# A Helical Minibinder on a Bacterial Acetyltransferase

An arginine stood out from a helix of the target, a bacterial acetyltransferase, with leucines and glycines beside it, aspartates toward one end and a proline-rich loop toward the other. A 92-residue minibinder lay across this site.

Target sequence: MGPGAIVTVMKLVGTRPIHTDRLVLRRWSVDDAQQMYDNLASDTEATRFVTWPPHPNVDATRLLLTGWVRGYDDPATFNWAVWLDEVIIGQIAVVDVDTRVNLAELGYCLGKRWWNHGYATETVKAVMSYLLDTAQVNKVEARHDPANIASGRVMENAGMVIEGLRRACVMDSCGPRDSQYHGLLRSEWRGQQADD

Starting binder sequence: KKLTPEKIRRKAKNGKGIIEAYKELKKEFQEEFERIDEEYDRRLKEAREEGKSPEEIRRIIREYQKAIKTLVNRFVLLTRLTRELIAEVLSK

Computed backbone of the complex, before any changes:
């Protein structure tokens, strides 16, 4: 085993509440269906660059939330509703984990009404800190459509490092699409905290 | 008897048929959701009573999550298609 080949195990801490300066990140509830539908899942602009279509009615959203709520019995589930006061403004979750290298991939989405207020950066920073510190993952990554410049800036402002463009690596309704990757190692994140 | 995009498009040629297809769609997905939910309730209850490992229980939960995601994706697709076809009929 070579230098630096330390096998770390992600701690199965699950989706715990996270408080930031302005936001509360907490578990979804089936009762959240109407707000999630109104503010996020029906928003064609908020879903423009994600790989799933907007929901056509609240019934679709309620079905999805019912499944997500059962998922919390699995302590490897990381899936938060993003609250600004009493309003659900978005979602952030771990969408994939590679346990061989202890790598977690983030996905997030905010409703358009809450763009350009720093909420996305605040959300991503908080969840990265939780994953890197509390859950002790080795690396966090995120990806976006290259045309989604705003998402790239959120990732950079959250402290992620650009890693590269992967061609034809995700599928959507129009065929394979490119994806721009960013990532942050736990050692890099600790270095960023020491400088701050 | 399950609705498909092809069946929905055929019903669009008959405007009354497309409205009925929308009602059938909602009923079909509610019934399928109930079957999935009842099956996983049973599987989880049995696994816990039998003292199955945490890994086995997590596997059952992940299988449920996948089944629900698949159901939701199909429901979204067919609901969107049906609403677009109804809107075309009403805009004539």
């Amino acid at each position: 085993m070579g230098p630096g080949a330390i096998v770390t195990v992600m701690k199965l801490v699950g989706t715990r509440p996270i408080h930031t300066d302005r936001l509360v990140l907490r578990r979804w509830s089936v009762d959240d269906a109407q707000q999630m539908y109104d503010n996020l899942a029906s928003d064609t602009e908020a879903t423009r660059f994600v790989t799933w279509p907007p929901h056509p009615n609240v019934d679709a959203t309620r079905l999805l939330l019912t499944g997500w709520v059962r998922g919390y019995d699995d302590p490897a589930t990381f899936n938060w509703a993003v609250w600004l006061d009493e309003v659900i403004i978005g979602q952030i979750a771990v969408v994939d984990v590679d346990t061989r290298v202890n790598l977690a991939e983030l996905g997030y989405c905010l409703g358009k009404r809450w763009w350009n207020h720093g909420y996305a950066t605040e959300t991503v920073k908080a969840v990265m800190s939780y994953l890197l510190d509390t859950a002790q993952v080795n690396k966090v990554e995120a990806r976006h459509d290259p045309a989604n410049i705003a998402s790239g800036r959120v990732m950079e402002n959250a402290g992620m490092v650009i890693e590269g463009l992967r061609r034809a690596c995700v599928m959507d309704s129009c065929g394979p699409r490119d994806s721009q990757y960013h990532g942050l190692l736990r050692s890099e994140w600790r270095g960023q905290q020491a400088d701050d | 008897k399950k609705l498909t995009p092809e069946k929905i498009r055929r019903k669009a040629k008959n405007g009354k048929g497309i409205i009925e297809a929308y009602k059938e769609l909602k009923k079909e997905f509610q019934e399928e959701f109930e079957r999935i939910d009842e099956e996983y309730d049973r599987r989880l209850k049995e696994a816990r009573e039998e003292g199955k490992s945490p890994e086995e229980i997590r596997r059952i939960i992940r299988e449920y999550q996948k089944a629900i995601k698949t159901l939701v994706n199909r429901f979204v697709l067919l609901t969107r298609l049906t609403r677009e076809l109804i809107a075309e009929v009403l805009s004539k």

Every structure and binding effect described here was computed rather than measured. Each round made substitutions in the best binder so far, called the baseline.

## The glycine face and the aspartate end

In round 1, when Q65M/R80T was introduced, predicted binding improved. On binder helix 3, Q65 had hydrogen-bonded to the backbone of target G67, and R80 to that of target P54. Both bonds disappeared: M65 still lay against target G71, while T80 only grazed target P56. Binder L71 replaced F75 against target L63. Flexible, nonpolar methionine may suit the flat surface of a glycine, but neither substitution was tested alone. The pair entered the baseline.

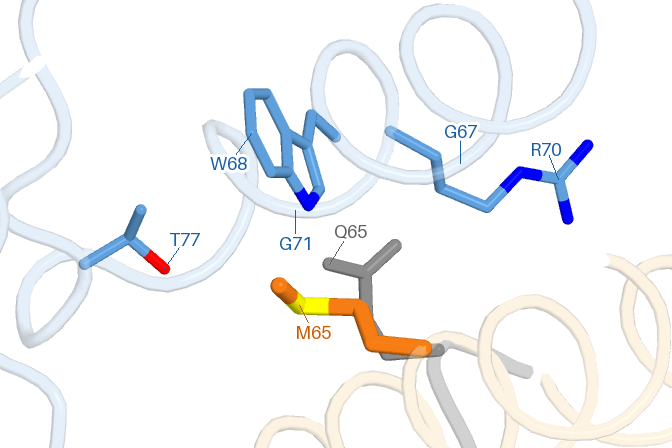
Q65M near target G67, R70 and G71, with the old side chain gray, the new one orange and target residues blue. Here and below, any dashes link polar atoms that lie close in one sampled model; the text goes by what most predictions agree on, which may be fewer bonds.

Round 2, Y64F/M65I/T80Q, was a large predicted regression and was discarded. Binder F64 still covered target G67 and R70, I65 still met target G71, and Q80 brushed target P54 and P56. Elsewhere, binder R58 left target P75, and binder L71 left target L63. These modest shifts did not readily explain so steep a fall.

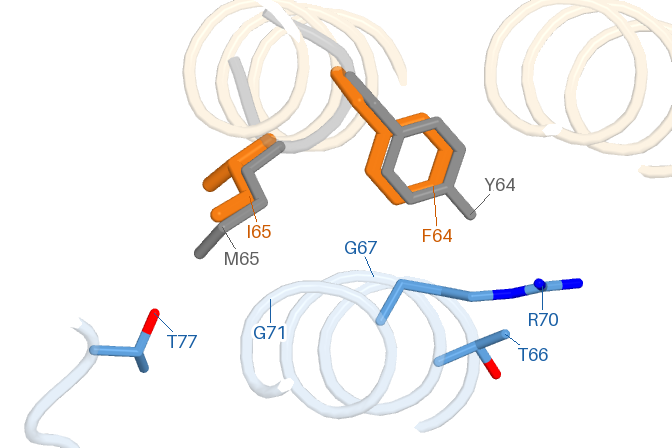
Y64F/M65I beside target G67, R70 and G71.

Round 3 evaluated R58F/L71S, which badly hurt modelled binding. Binder R58 had rested on target D74 and P75, and binder L71 on target L63; neither replacement held a lasting contact. Removing a positive charge near the aspartates, a nonpolar group near the leucine, or both, was the likely cost. The baseline stood.

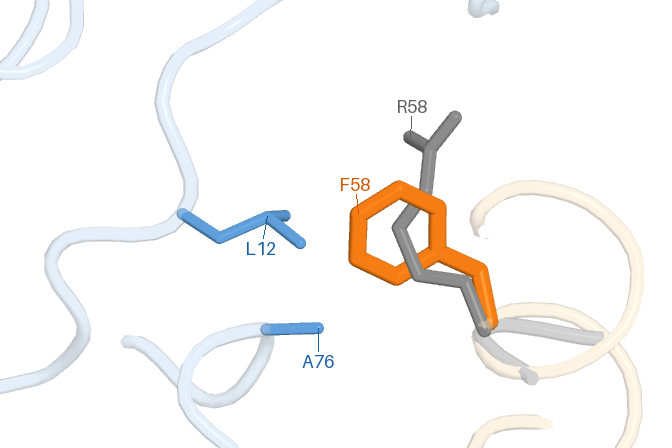
R58F near target L12 and A76, with the old binder superposed on the new pose.

For the Y64H/L71I variant of round 4, computed affinity declined sharply. Binder H64 reached target R70 but no longer G67, and binder I71 lost hold of target L63. A smaller ring may cover glycine poorly, and a beta-branched side chain may lack leucine's reach. Neither was kept.

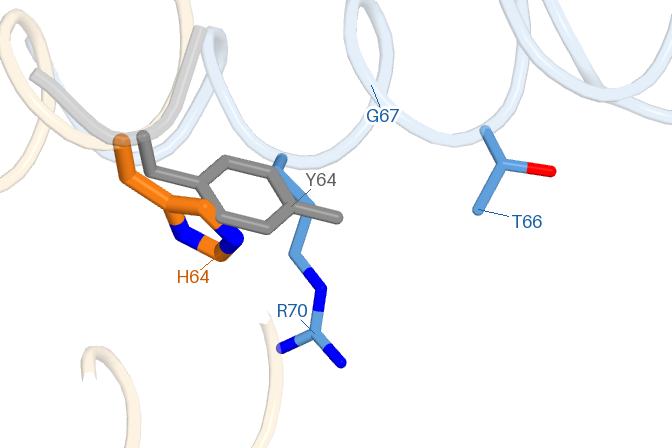
Y64H beside target T66, G67 and R70.

In round 5, the predicted consequence of Y40F/R58E was greatly weakened binding. Y40, on binder helix 2, had only skimmed target R70, whereas binder R58 had lain on target D74 and P75. The variant could not be placed reliably, so its contacts were unknown, although repulsion between the new glutamate and target D74 was plausible. It was set aside.

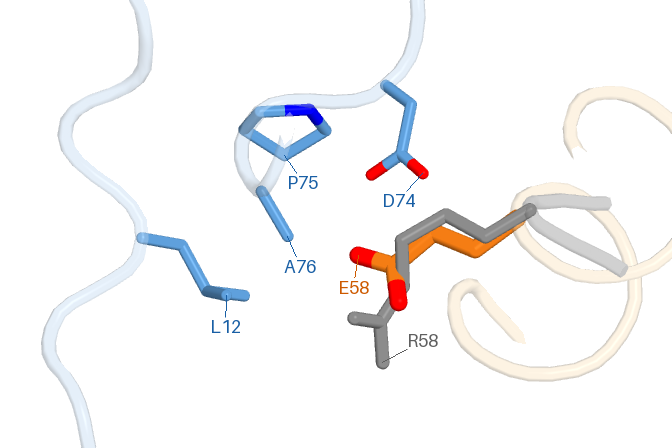
R58E near target D74 and P75.

Carrying Y64K/R83L in round 6, the binder formed a weaker modelled interaction than the baseline, which was retained. Binder K64 put a positive charge close to target R70, probably an unfavorable pairing, and L83 gave up a marginal touch on target P56. Binder D41 lost its salt bridge to target R70, and binder R58 left target P75. Binder F33 shifted from target L63 to R70, while binder F29 met target L63 and binder Y22 hydrogen-bonded to target D59.

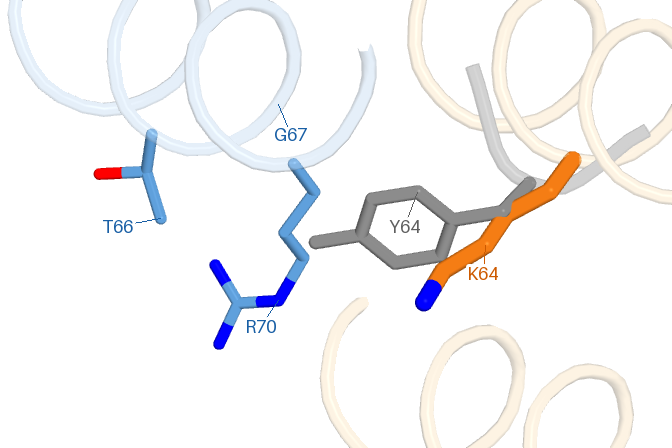
Y64K beside target G67 and R70.

## The leucine patch and its borders

When I68L/R83Y was introduced in round 7, predicted binding held steady. Binder L68 sat more loosely on target G67 than isoleucine had, while Y83 settled against target P56 and hydrogen-bonded to target N57. Gain and loss may have cancelled, and the pair was not adopted.

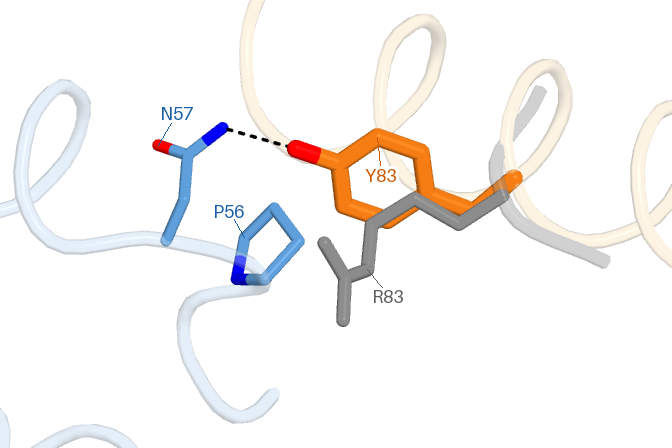
R83Y beside target P56 and N57.

Round 8, M65R/I68M/L71F, brought no appreciable change in the prediction. The new side chains kept their respective partners, target G71, G67 and L63, and R65 added a hydrogen bond to target T77. Binder F75 regained target L63, but a baseline salt bridge from binder R62 to target D74 was lost, perhaps offsetting the additions. The baseline remained.

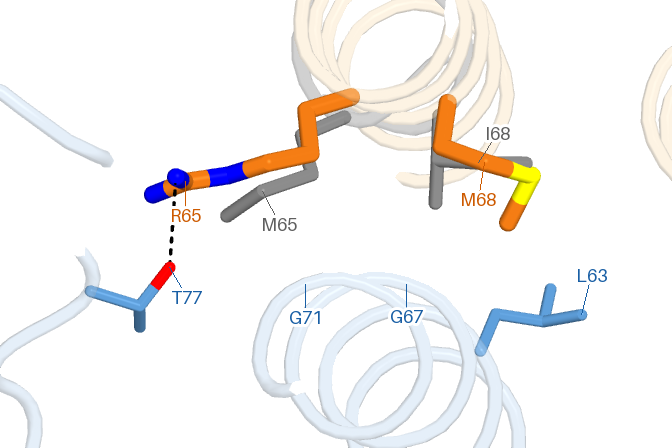
M65R/I68M among target L63, G67, G71 and T77.

Round 9 evaluated D37E/V72A, which neither helped nor hurt computed binding. On binder helix 2, the longer E37 lost the salt bridge to target R70. The smaller A72 kept target L63 but not L64, while binder I68 gained target L63. The losses appeared tolerable, possibly because binder D41 still paired with the arginine. Neither substitution was carried forward.

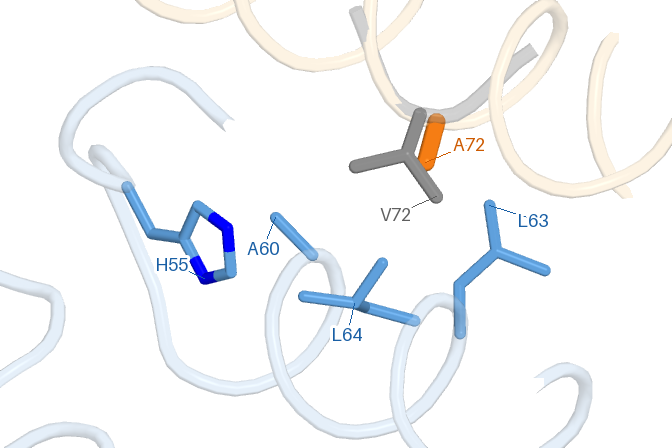
V72A near target A60, L63 and L64.

For the I68M/F75Y variant of round 10, predicted affinity improved. Binder M68 spanned target L63 as well as G67. Binder Y75 kept the ring's contacts with target D59 and A60, added target L63, and hydrogen-bonded to target N57. Tyrosine plausibly suited a nonpolar patch with a polar rim, though its share could not be separated from methionine's. This became the baseline.

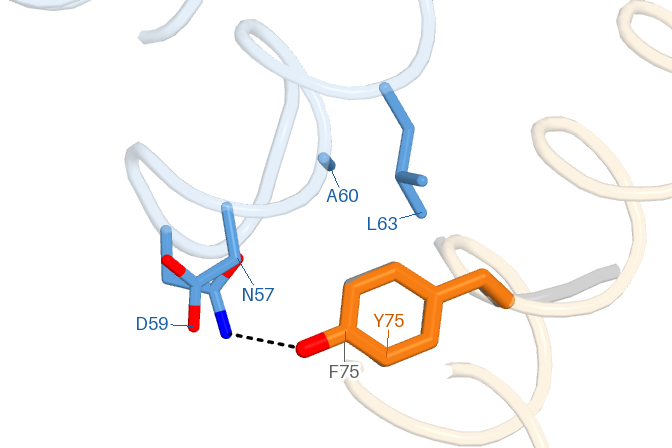
F75Y among target N57, D59, A60 and L63.

## The proline loop and the adjoining helix

In round 11, the expected consequence of T79D/T80V was much weaker binding. Binder D79 stayed on target P56, and V80 moved closer against it. Binder I61 lost target D74, and binder Y75 lost target D59. Holding a carboxylate against a nonpolar proline ring may have been costly. The pair was dropped.

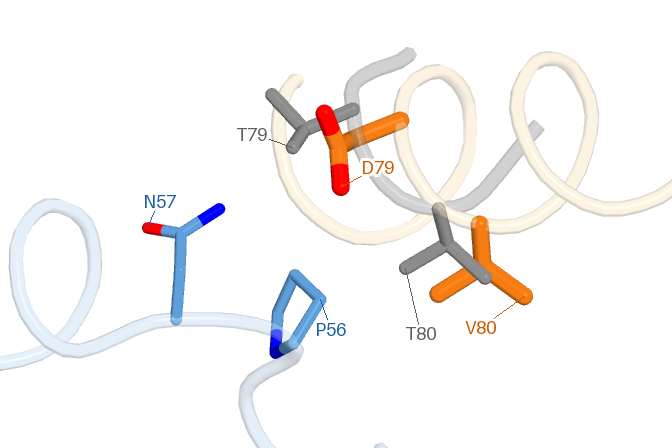
T79D/T80V beside target P56 and N57.

Carrying I8L/L71F/V76I in round 12, the binder formed a stronger predicted interaction and became the baseline. Binder L71 had drifted out of contact, and the larger F71 reached target L63 again. Binder I76 added target H55 to valine's partners, target P53 and P56. Position 8, on binder helix 1, stayed clear of the target. Fuller nonpolar packing probably outweighed the withdrawal of binder M68 from target L63 and of binder Y75 from target D59.

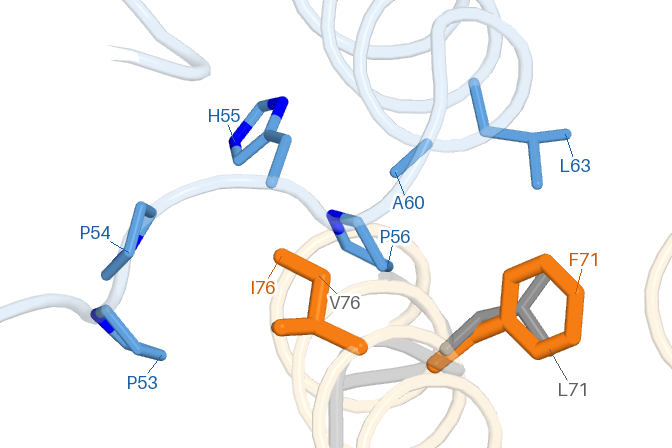
V76I/L71F near target P53, H55, P56 and L63.

When G15P/T79V/T80R was introduced in round 13, modelled binding declined. P15, in a binder loop, made no lasting contact, like the glycine before it. Binder V79 remained on target P56, where R80 joined it and recovered the hydrogen bond to the target P54 backbone. Binder I76 gained target A60, but binder R48 lost its salt bridge to target D73. These mixed changes left the cause unclear, and the variant was rejected.

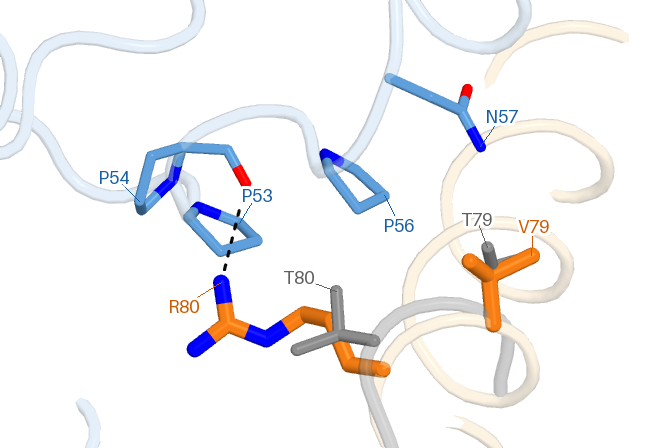
T80R/T79V beside target P54 and P56.

Round 14, I61Y/Y75Q, was a severe computed regression. Binder I61 had touched target D73 and D74; Y61 kept only D73, adding a hydrogen bond. Binder Q75 lost target N57 and A60 and scarcely reached L63. Binder Y64 gained a hydrogen bond to target R70, and binder M65 slid from target G71 to G67, while the salt bridges of binder R48 and R62 broke. Either the missing ring at 75 or the bulk at 61 could have been responsible. The baseline was kept.

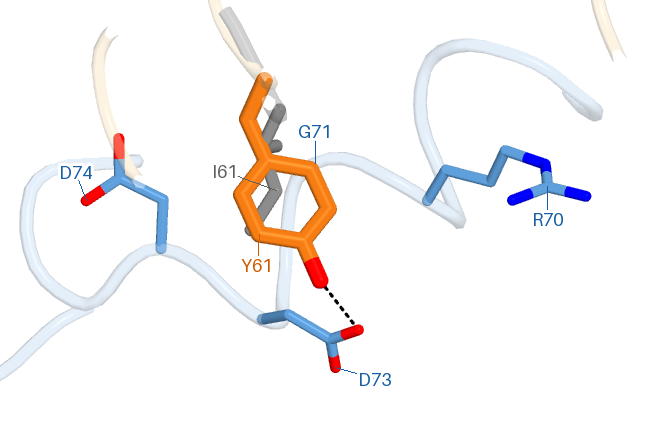
I61Y near target R70, D73 and D74.

Round 15 evaluated V72I/I76G, which greatly hurt predicted binding and was not retained. Binder V72 had rested on target L63 and L64, and binder I76 on target P53, H55 and P56, but no dependable arrangement emerged for the variant. Glycine removed a side chain and may have loosened helix 3, while isoleucine may have crowded the leucines.

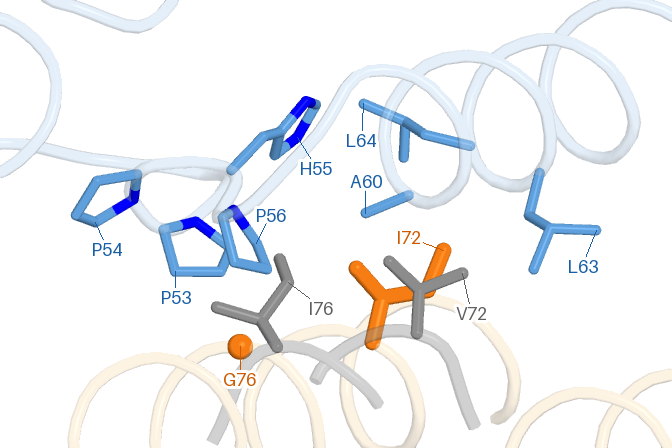
V72I/I76G near target P53, H55, P56, L63 and L64.

## The interface as a whole

The best design came from round 12. It carried I8L/Q65M/I68M/L71F/F75Y/V76I/R80T and was predicted to bind far better than the starting binder.

Final binder sequence: KKLTPEKLRRKAKNGKGIIEAYKELKKEFQEEFERIDEEYDRRLKEAREEGKSPEEIRRIIREYMKAMKTFVNRYILLTTLTRELIAEVLSK

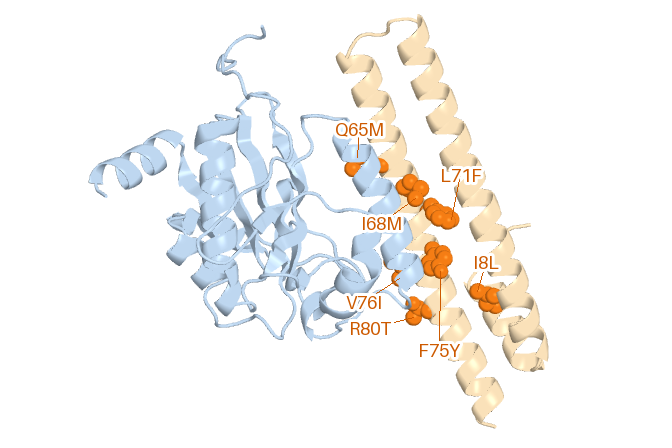
The final complex, with the target pale blue, the binder pale orange and side chains that differ from the start as orange spheres.

The predictions favored a largely nonpolar face on binder helix 3. Binder Y64, M65 and M68 covered target G67 and G71; binder F71 and V72 met the leucine patch; and binder I76 and the uncharged T79 lay on the proline loop. Between patch and loop, binder Y75 combined ring packing with a hydrogen bond to target N57. Complementary charges completed the site: binder D37 and D41 faced target R70, although the D37 bridge appeared dispensable, and binder R48, R58 and R62, with the nonpolar I61, faced target D73 and D74.

The predictions disfavored variants that replaced binder Y64 or R58, brought like charges together, set an acid against target P56, or stripped the ring from binder position 75 or the side chain from 76. Because substitutions always came in groups, each preference remained an inference. Overall, predicted binding followed well-fitted nonpolar packing and matched charges more closely than added hydrogen bonds.